# A nanobody against a helix-turn-helix regulator

A tryptophan, with its broad double ring, stands out on one helix of this site, which also holds a second tryptophan, several leucines, some charged residues and a glycine-rich loop. The target is a helix-turn-helix transcriptional regulator from Actinomycetaceae, possibly just one domain of it.

Target sequence: MSFSTASGPDEAPEPYLLNAAQAAEFLSIKPGTLRTWRSQGRGPACVMISSRAVRYRVEDLKAWADALLVGGDRR

Starting nanobody: QVQLVESGGGLVQAGGSLRLSCVVSGSDFLILAMGWYRQAPGKQRELVAAINFLGSTKYVDSVKGRFTISKDNAKKTVYLQMNSLKPEDTADYFCNLKIDTGGIINVWGQGTQVTVSS

A model of the two together, with the target as the first chain:
């Protein structure tokens, strides 16, 4: 077990990664909304660096919001 | 409870313009996207234009350059400005919301008829 290395020093800087607070600000939503969506198995794709550290790619935030533009299912 | 009220439809000659409005009422939900769909007799309902809560838009190719979707968050209203109307645009136009109430659901209006005469 080497959980002490979960936040490895060799993680390259990724210019489009946001923490949860930054991601919420990017989406203009309340601070807890992303956490709620994650717990419900929905919302933007994210990267779990550890059990307590989540990151969001800006492109995934945009892709999730753009997927909302897909039409309804009523015929 | 969420309610949608569409207005602005009617009869117009080809080349004319109409502006559709959809007013959203109710509370306790987050609006994630708003849009306009249309259905002509005997045809499937198709997306016309949509706008998400970040302001990104999508249009069906046949209306690009002629139709503009916009929203007013303070009035909870989505608009569809329809210019250079063609007879092929004749349809019932429906407002659609994607909202989050603890799950994502779609809410539909009752529709407003647009008839474009040649």
């Amino acid at each position: 077990m080497s959980f002490s290395t979960a936040s490895g020093p060799d993680e390259a800087p990724e210019p489009y990664l946001l923490n949860a607070a930054q991601a919420a600000e990017f989406l203009s939503i309340k601070p807890g909304t992303l956490r709620t969506w994650r717990s419900q198995g929905r919302g933007p794709a994210c990267v779990m660096i550890s059990s307590r550290a989540v990151r969001y790619r800006v492109e995934d935030l945009k892709a999730w919001a753009d997927a909302l533009l897909v039409g309804g299912d009523r015929r | 409870q969420v309610q949608l009220v569409e207005s602005g439809g009617g009869l117009v000659q080809a080349g004319g313009s109409l502006r559709l409005s959809c007013v959203v009422s109710g509370s306790d939900f987050l609006i994630l996207a708003m849009g306009w769909y249309r259905q002509a007799p005997g045809k499937q309902r198709e997306l016309v234009a949509a706008i998400n809560f970040l302001g990104s838009t999508k249009y069906v190719d046949s209306v690009k350059g002629r139709f503009t979707i916009s929203k007013d968050n303070a009035k909870k209203t989505v608009y569809l400005q329809m210019n250079s109307l063609k007879p092929e645009d004749t349809a019932d136009y429906f407002c659609n919301l994607k909202i989050d109430t603890g799950g994502i659901i779609n809410v539909w209006g009752q529709g407003t008829q647009v008839t474009v005469s040649s």

All structures and outcomes here are computed, with each effect judged from a modelled interface rather than measured. Every candidate is made from the best design so far, called the reference, and compared with it. Residues are numbered sequentially along each chain, not by an antibody scheme.

## CDR2 and the helix around target Ala65

Binder Leu54, in CDR2, has no reliable contacts because the starting design cannot be placed confidently on the target. Is the Leu54 to Ile candidate worse at binding?

Prediction: No, it is better, and becomes the reference. Ile54 rests against target Leu27 and Ala65, so its branching near the backbone may suit this nonpolar patch.

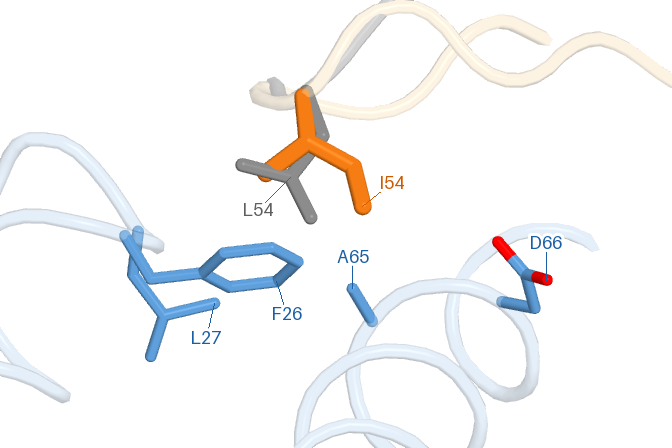
Leu54 to Ile, with the old side chain gray, the new one orange, and target Phe26, Leu27, Ala65 and Asp66 blue. Here and below, any dashes link polar atoms that lie close in one sampled model; the text follows the consensus of the predictions, so the two can differ.

Binder Asn52 hydrogen-bonds to target Asp66 and the Ala65 backbone, and lies against Ala65 and Leu69. Does Asn52 to Gln make a weaker binder?

Prediction: Yes, far weaker, with no dependable pose. One extra methylene probably pushes the amide past its partners.

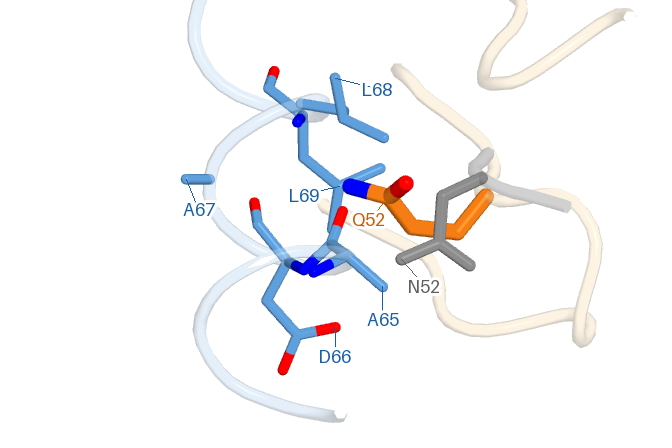
Asn52 to Gln, overlaid on the reference pose beside target Ala65, Asp66 and Leu69.

True or false: Asn52 to Pro, replacing that same hydrogen-bonding amide, boosts affinity.

Prediction: False; modelled affinity falls sharply, and the placement becomes uncertain. Proline cannot donate hydrogen bonds and may also distort the loop.

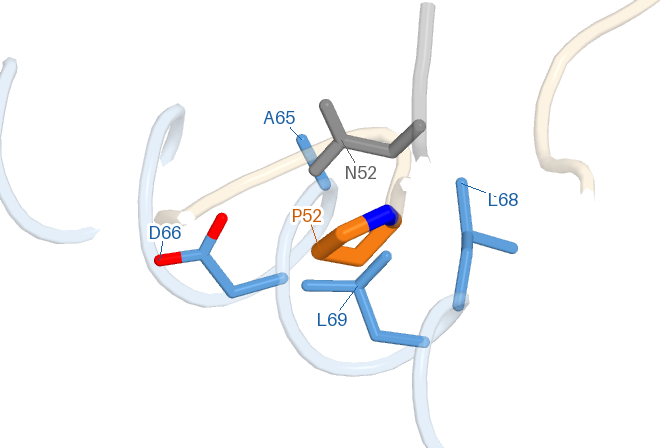
Asn52 to Pro, overlaid on the reference pose beside target Ala65, Asp66 and Leu69.

Binder Ala50 sits against target Leu69. Is Ala50 to Glu better, worse or the same for binding?

Prediction: Worse. No reliable complex forms in the model, perhaps because a longer, charged side chain fits poorly against leucine.

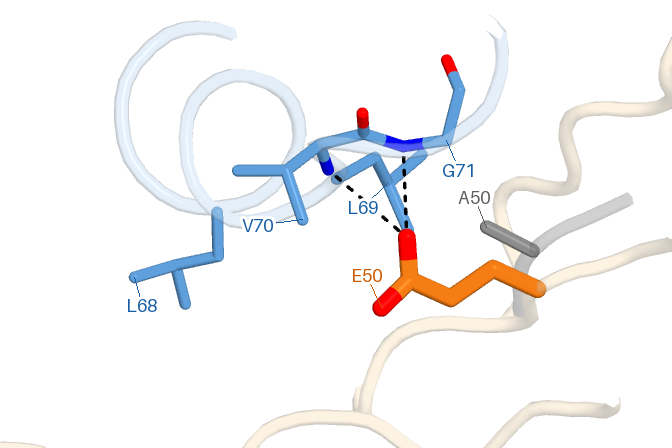
Ala50 to Glu near target Leu68, Leu69 and Val70.

Binder Ser56 hydrogen-bonds to target Asp66. Does Ser56 to Lys outperform the reference?

Prediction: No, it underperforms badly and has no settled pose. Lysine could in principle pair with aspartate, so the contacts leave this unexplained.

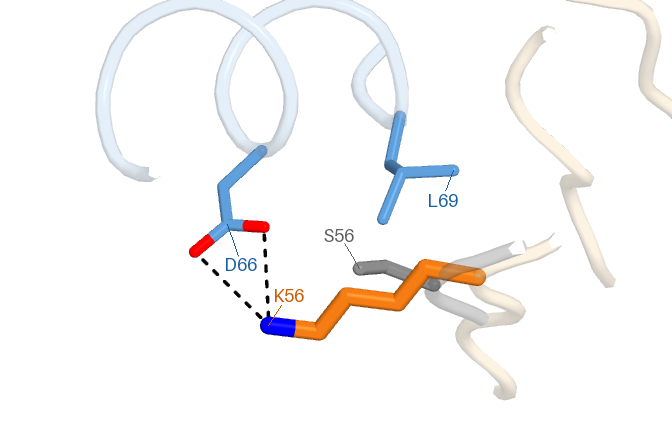
Ser56 to Lys near target Asp66 and Leu69.

## CDR3 and target Arg42

Binder Asp100, in CDR3, hydrogen-bonds to target Trp37 and forms a salt bridge with Arg42. Would Asp100 to Arg help or hurt?

Prediction: It hurts greatly, leaving the pose in doubt. The reversed charge likely turns attraction to Arg42 into repulsion.

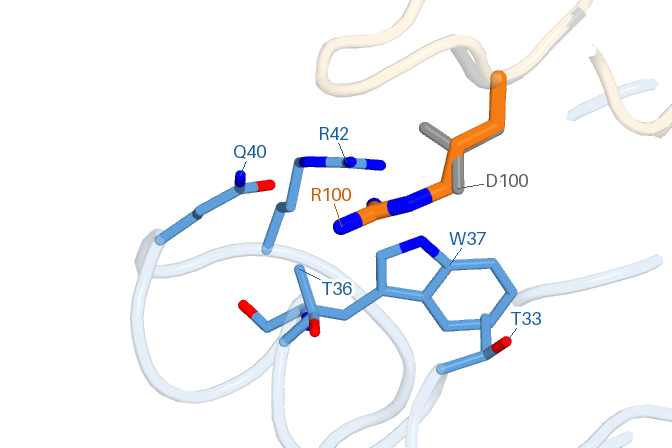
Asp100 to Arg, overlaid on the reference pose beside target Trp37, Gln40 and Arg42.

Binder Ile104 only grazes target Arg42 and Trp64. Is the Ile104 to Asp candidate worse at binding?

Prediction: Yes, it is worse, and cannot be placed reliably despite the nearby positive charge. Such light contacts offer no clear reason.

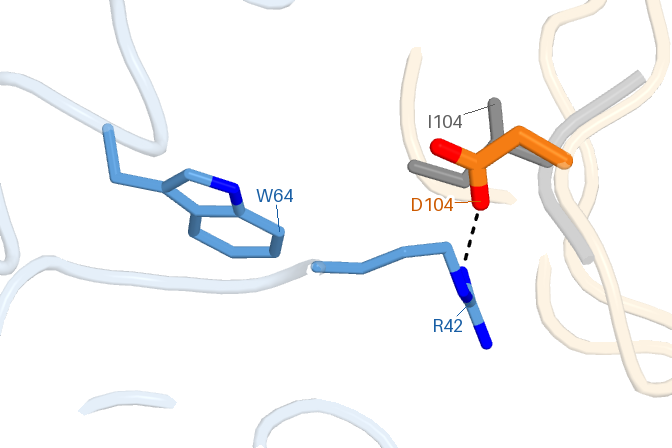
Ile104 to Asp near target Arg42 and Trp64.

Does Asp100 to Ile, which gives target Trp37 and Arg42 a nonpolar neighbour in place of their acidic partner, weaken the binder?

Prediction: Yes, by a wide margin, and the pose is unreliable. Since a neutral replacement also fails, the carboxylate's own bonds appear to matter.

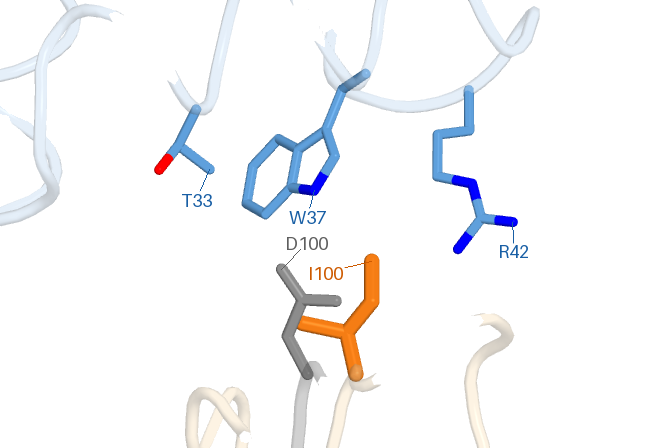
Asp100 to Ile near target Thr33, Trp37 and Arg42.

## CDR2 and CDR3 across the target's helices and tail

Binder Ser56 hydrogen-bonds to target Asp66, while Asn106 in CDR3 has no consistent partner. True or false: Ser56 to Arg together with Asn106 to Gln boosts affinity.

Prediction: True, modelled affinity rises, and both mutations enter the reference. Arg56 lies against target Asp66 and forms a salt bridge with it, though close to the like-charged Lys62. Binder Gln106 and Lys98 gain hydrogen bonds to the target backbone at Asp73 and Leu68, respectively. Neither mutation can be credited alone.

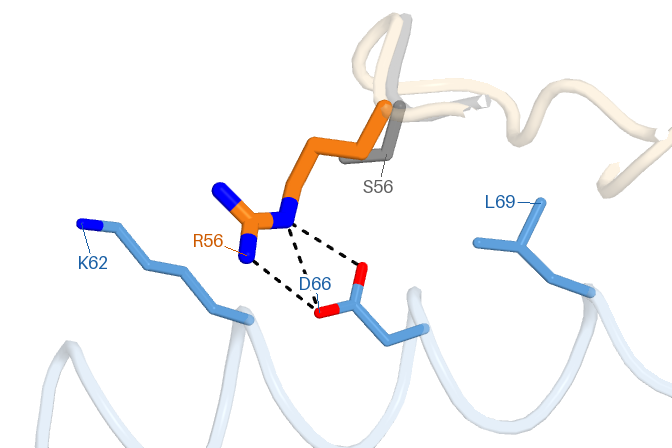
Ser56 to Arg near target Lys62, Asp66 and Leu69.

Binder Ile51, in CDR2, just brushes target Leu69. Is Ile51 to Asn better, worse or the same?

Prediction: Far worse, with no trustworthy placement. So faint a contact hardly explains this; isoleucine may instead support the nanobody's own fold.

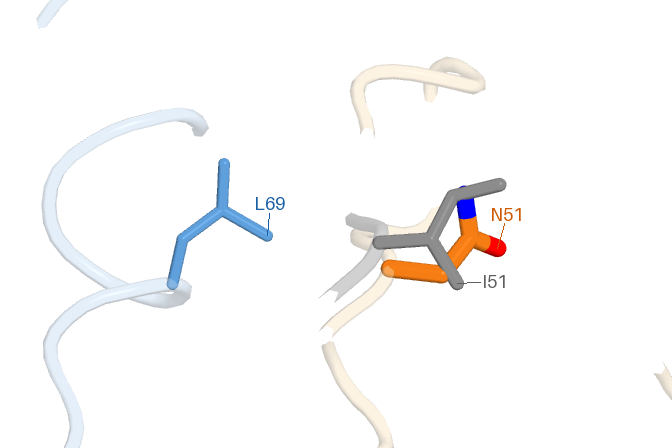
Ile51 to Asn near target Leu69.

Binder Phe53 nestles among target Leu27, Ile29, Trp64, Ala65 and Leu68. Does Phe53 to Glu outperform the reference?

Prediction: No, it falls far short and loses its defined pose. Burying a charge in this hydrophobic pocket is probably costly.

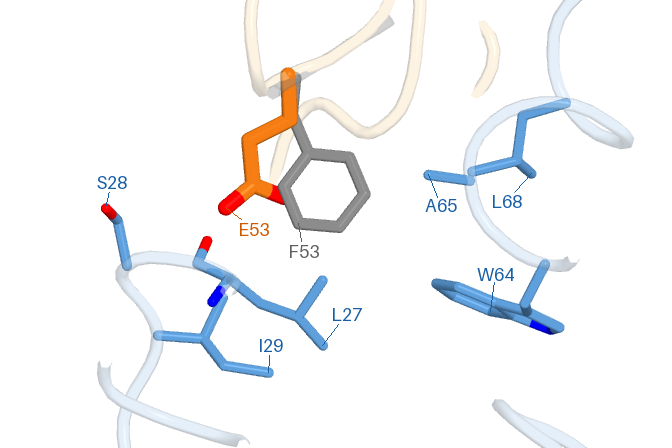
Phe53 to Glu, overlaid on the reference pose among target Leu27, Ile29, Trp64, Ala65 and Leu68.

Binder Arg56 pairs with target Asp66, close to Lys62. Would Arg56 to Tyr help or hurt?

Prediction: It hurts severely, and no convincing complex emerges. A neutral ring cannot keep the salt bridge, which may be part of the cause.

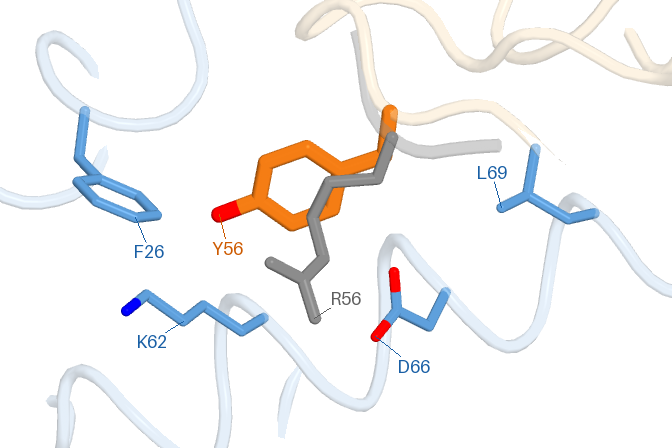
Arg56 to Tyr near target Phe26, Lys62, Asp66 and Leu69.

Binder Ile104 makes only glancing contact with target Arg42 and Trp64. Is the Ile104 to Tyr candidate worse at binding?

Prediction: No, it is about equivalent, and the reference stays. Tyr104 leans on target Arg42 and binder Asp100 gains packing against Trp37, while binder Phe53 loses contact with Ala65. These shifts may cancel.

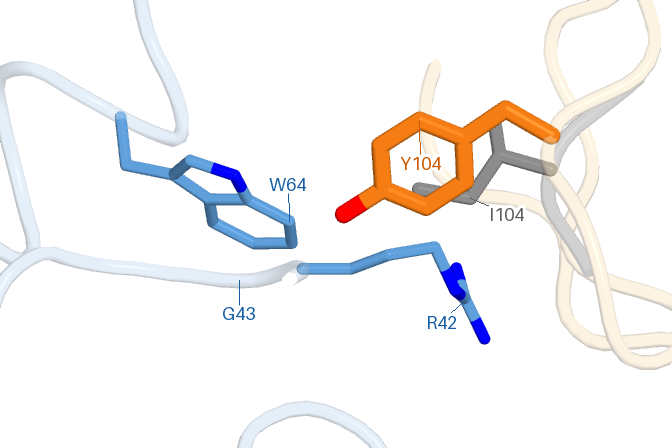
Ile104 to Tyr near target Arg42, Gly43 and Trp64.

Does Arg56 to Met, replacing the salt-bridge partner of target Asp66, make a weaker binder?

Prediction: Yes, much weaker. Met56 still touches Asp66, but the salt bridge goes, as do binder Asn52's hydrogen bond to Asp66 and Phe53's contact with Ala65. Packing alone seems insufficient here. Given the lysine result, so does charge alone, and hydrogen-bond geometry may be what counts.

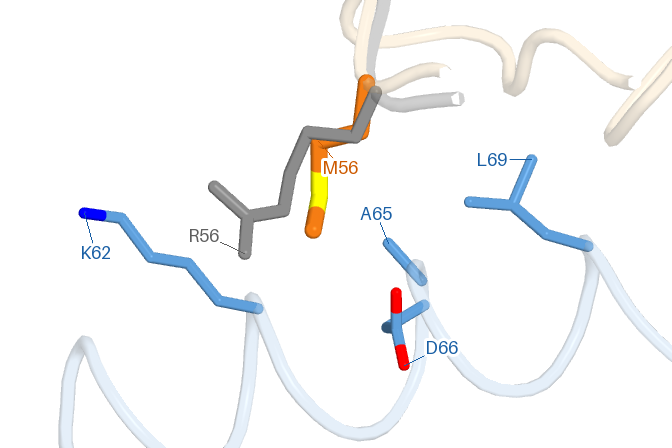
Arg56 to Met near target Lys62, Ala65 and Asp66.

Binder Thr57, in CDR2, scarcely reaches target Leu69. True or false: Thr57 to Val boosts affinity.

Prediction: False; expected affinity stays about level, and the mutation is not kept. Valine is just as peripheral, which may explain the tolerance, although binder Leu30 now meets target Ile29 and binder Ile54 meets Lys62.

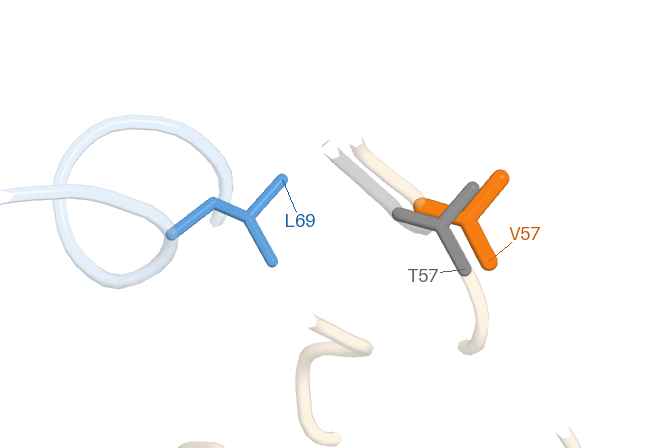
Thr57 to Val near target Leu69.

Binder Asn52 hydrogen-bonds to target Ala65 and Asp66 and touches Leu69. Is Asn52 to Ser better, worse or the same?

Prediction: Far worse. Ser52 keeps only the Leu69 contact, and binder Phe53 parts from target Ala65. With glutamine apparently too long and serine too short, asparagine seems to have the reach these bonds need.

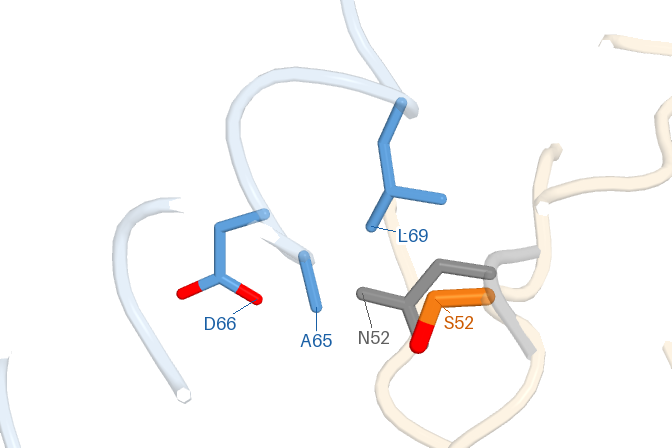
Asn52 to Ser near target Ala65, Asp66 and Leu69.

Binder Phe53 contacts target Leu27, Ile29, Trp64, Ala65 and Leu68. Does Phe53 to Leu outperform the reference?

Prediction: Yes, by a large margin, and it becomes the reference. Leu53 retains only Leu27 and Trp64, but binder Ile54 gains target Phe26 and Lys62, and binder Leu30 gains Ile29. A smaller side chain that is still hydrophobic may let its neighbours settle closer. Similar gains accompany Thr57 to Val without benefit, so the contacts are only a partial explanation.

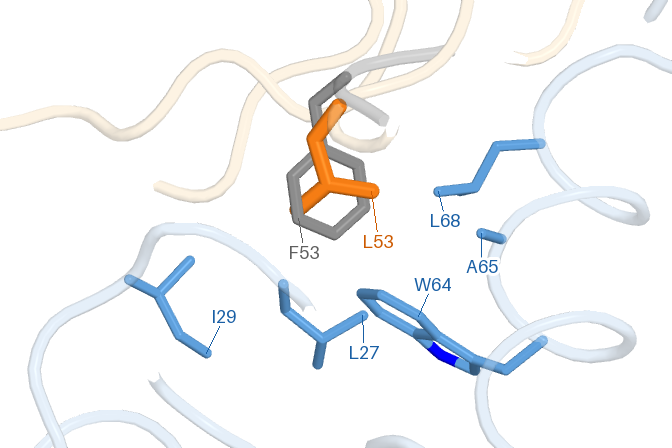
Phe53 to Leu among target Leu27, Ile29, Trp64, Ala65 and Leu68.

Binder Lys98, in CDR3, lies along target Leu68 and hydrogen-bonds to the backbone of Leu68 and Val70. Would Lys98 to Met help or hurt?

Prediction: It hurts greatly. Methionine preserves the packing against Leu68 but not the hydrogen bonds, suggesting that lysine's amino group is the important part.

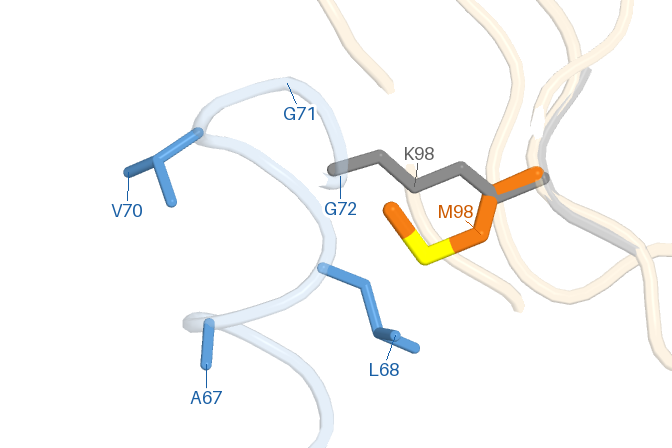
Lys98 to Met near target Leu68, Val70 and Gly71.

## The whole interface

The best design carries Phe53 to Leu, Leu54 to Ile, Ser56 to Arg and Asn106 to Gln. It is predicted to bind far better than the start, with a confidently modelled interface.

Final nanobody: QVQLVESGGGLVQAGGSLRLSCVVSGSDFLILAMGWYRQAPGKQRELVAAINLIGRTKYVDSVKGRFTISKDNAKKTVYLQMNSLKPEDTADYFCNLKIDTGGIIQVWGQGTQVTVSS

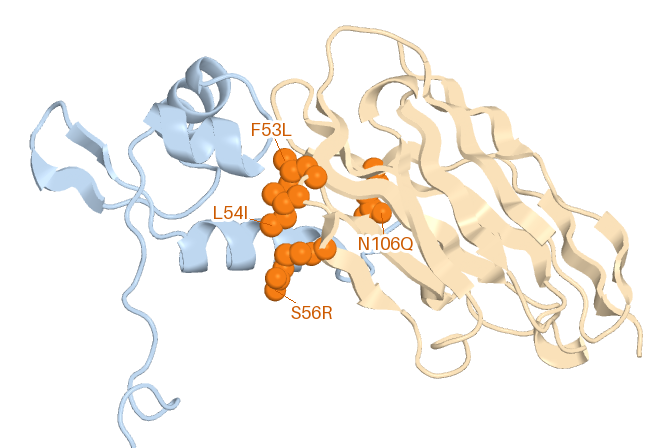
The final complex, with the target pale blue, the binder pale orange, and side chains that differ from the start as orange spheres.

The predictions favor aliphatic side chains at binder positions 53 and 54: leucine against target Leu27 and Trp64, and isoleucine against Phe26, Leu27, Lys62 and Ala65. Around them, binder Leu30, Leu32 and Ala33 in CDR1 cover target Ile29, Trp37 and Leu68, though no candidate tests these positions. Binder Ala50 provides a small nonpolar contact with target Leu69.

They also favor closely matched polar groups on the binder: Asn52 for target Asp66 and the Ala65 backbone, Arg56 for Asp66, Lys98 for the Leu68 and Val70 backbone, and Asp100 for Trp37 and Arg42. The contribution of binder Gln106 is uncertain, as its hydrogen bond is not among the final contacts.

Binder positions 57 and 104 tolerate valine and tyrosine, respectively, without predicted gain. The predictions argue against acidic residues at 50, 53 or 104, asparagine in place of Ile51, lysine at 56, and replacements that remove or displace the hydrogen-bonding groups at 52, 56, 98 and 100.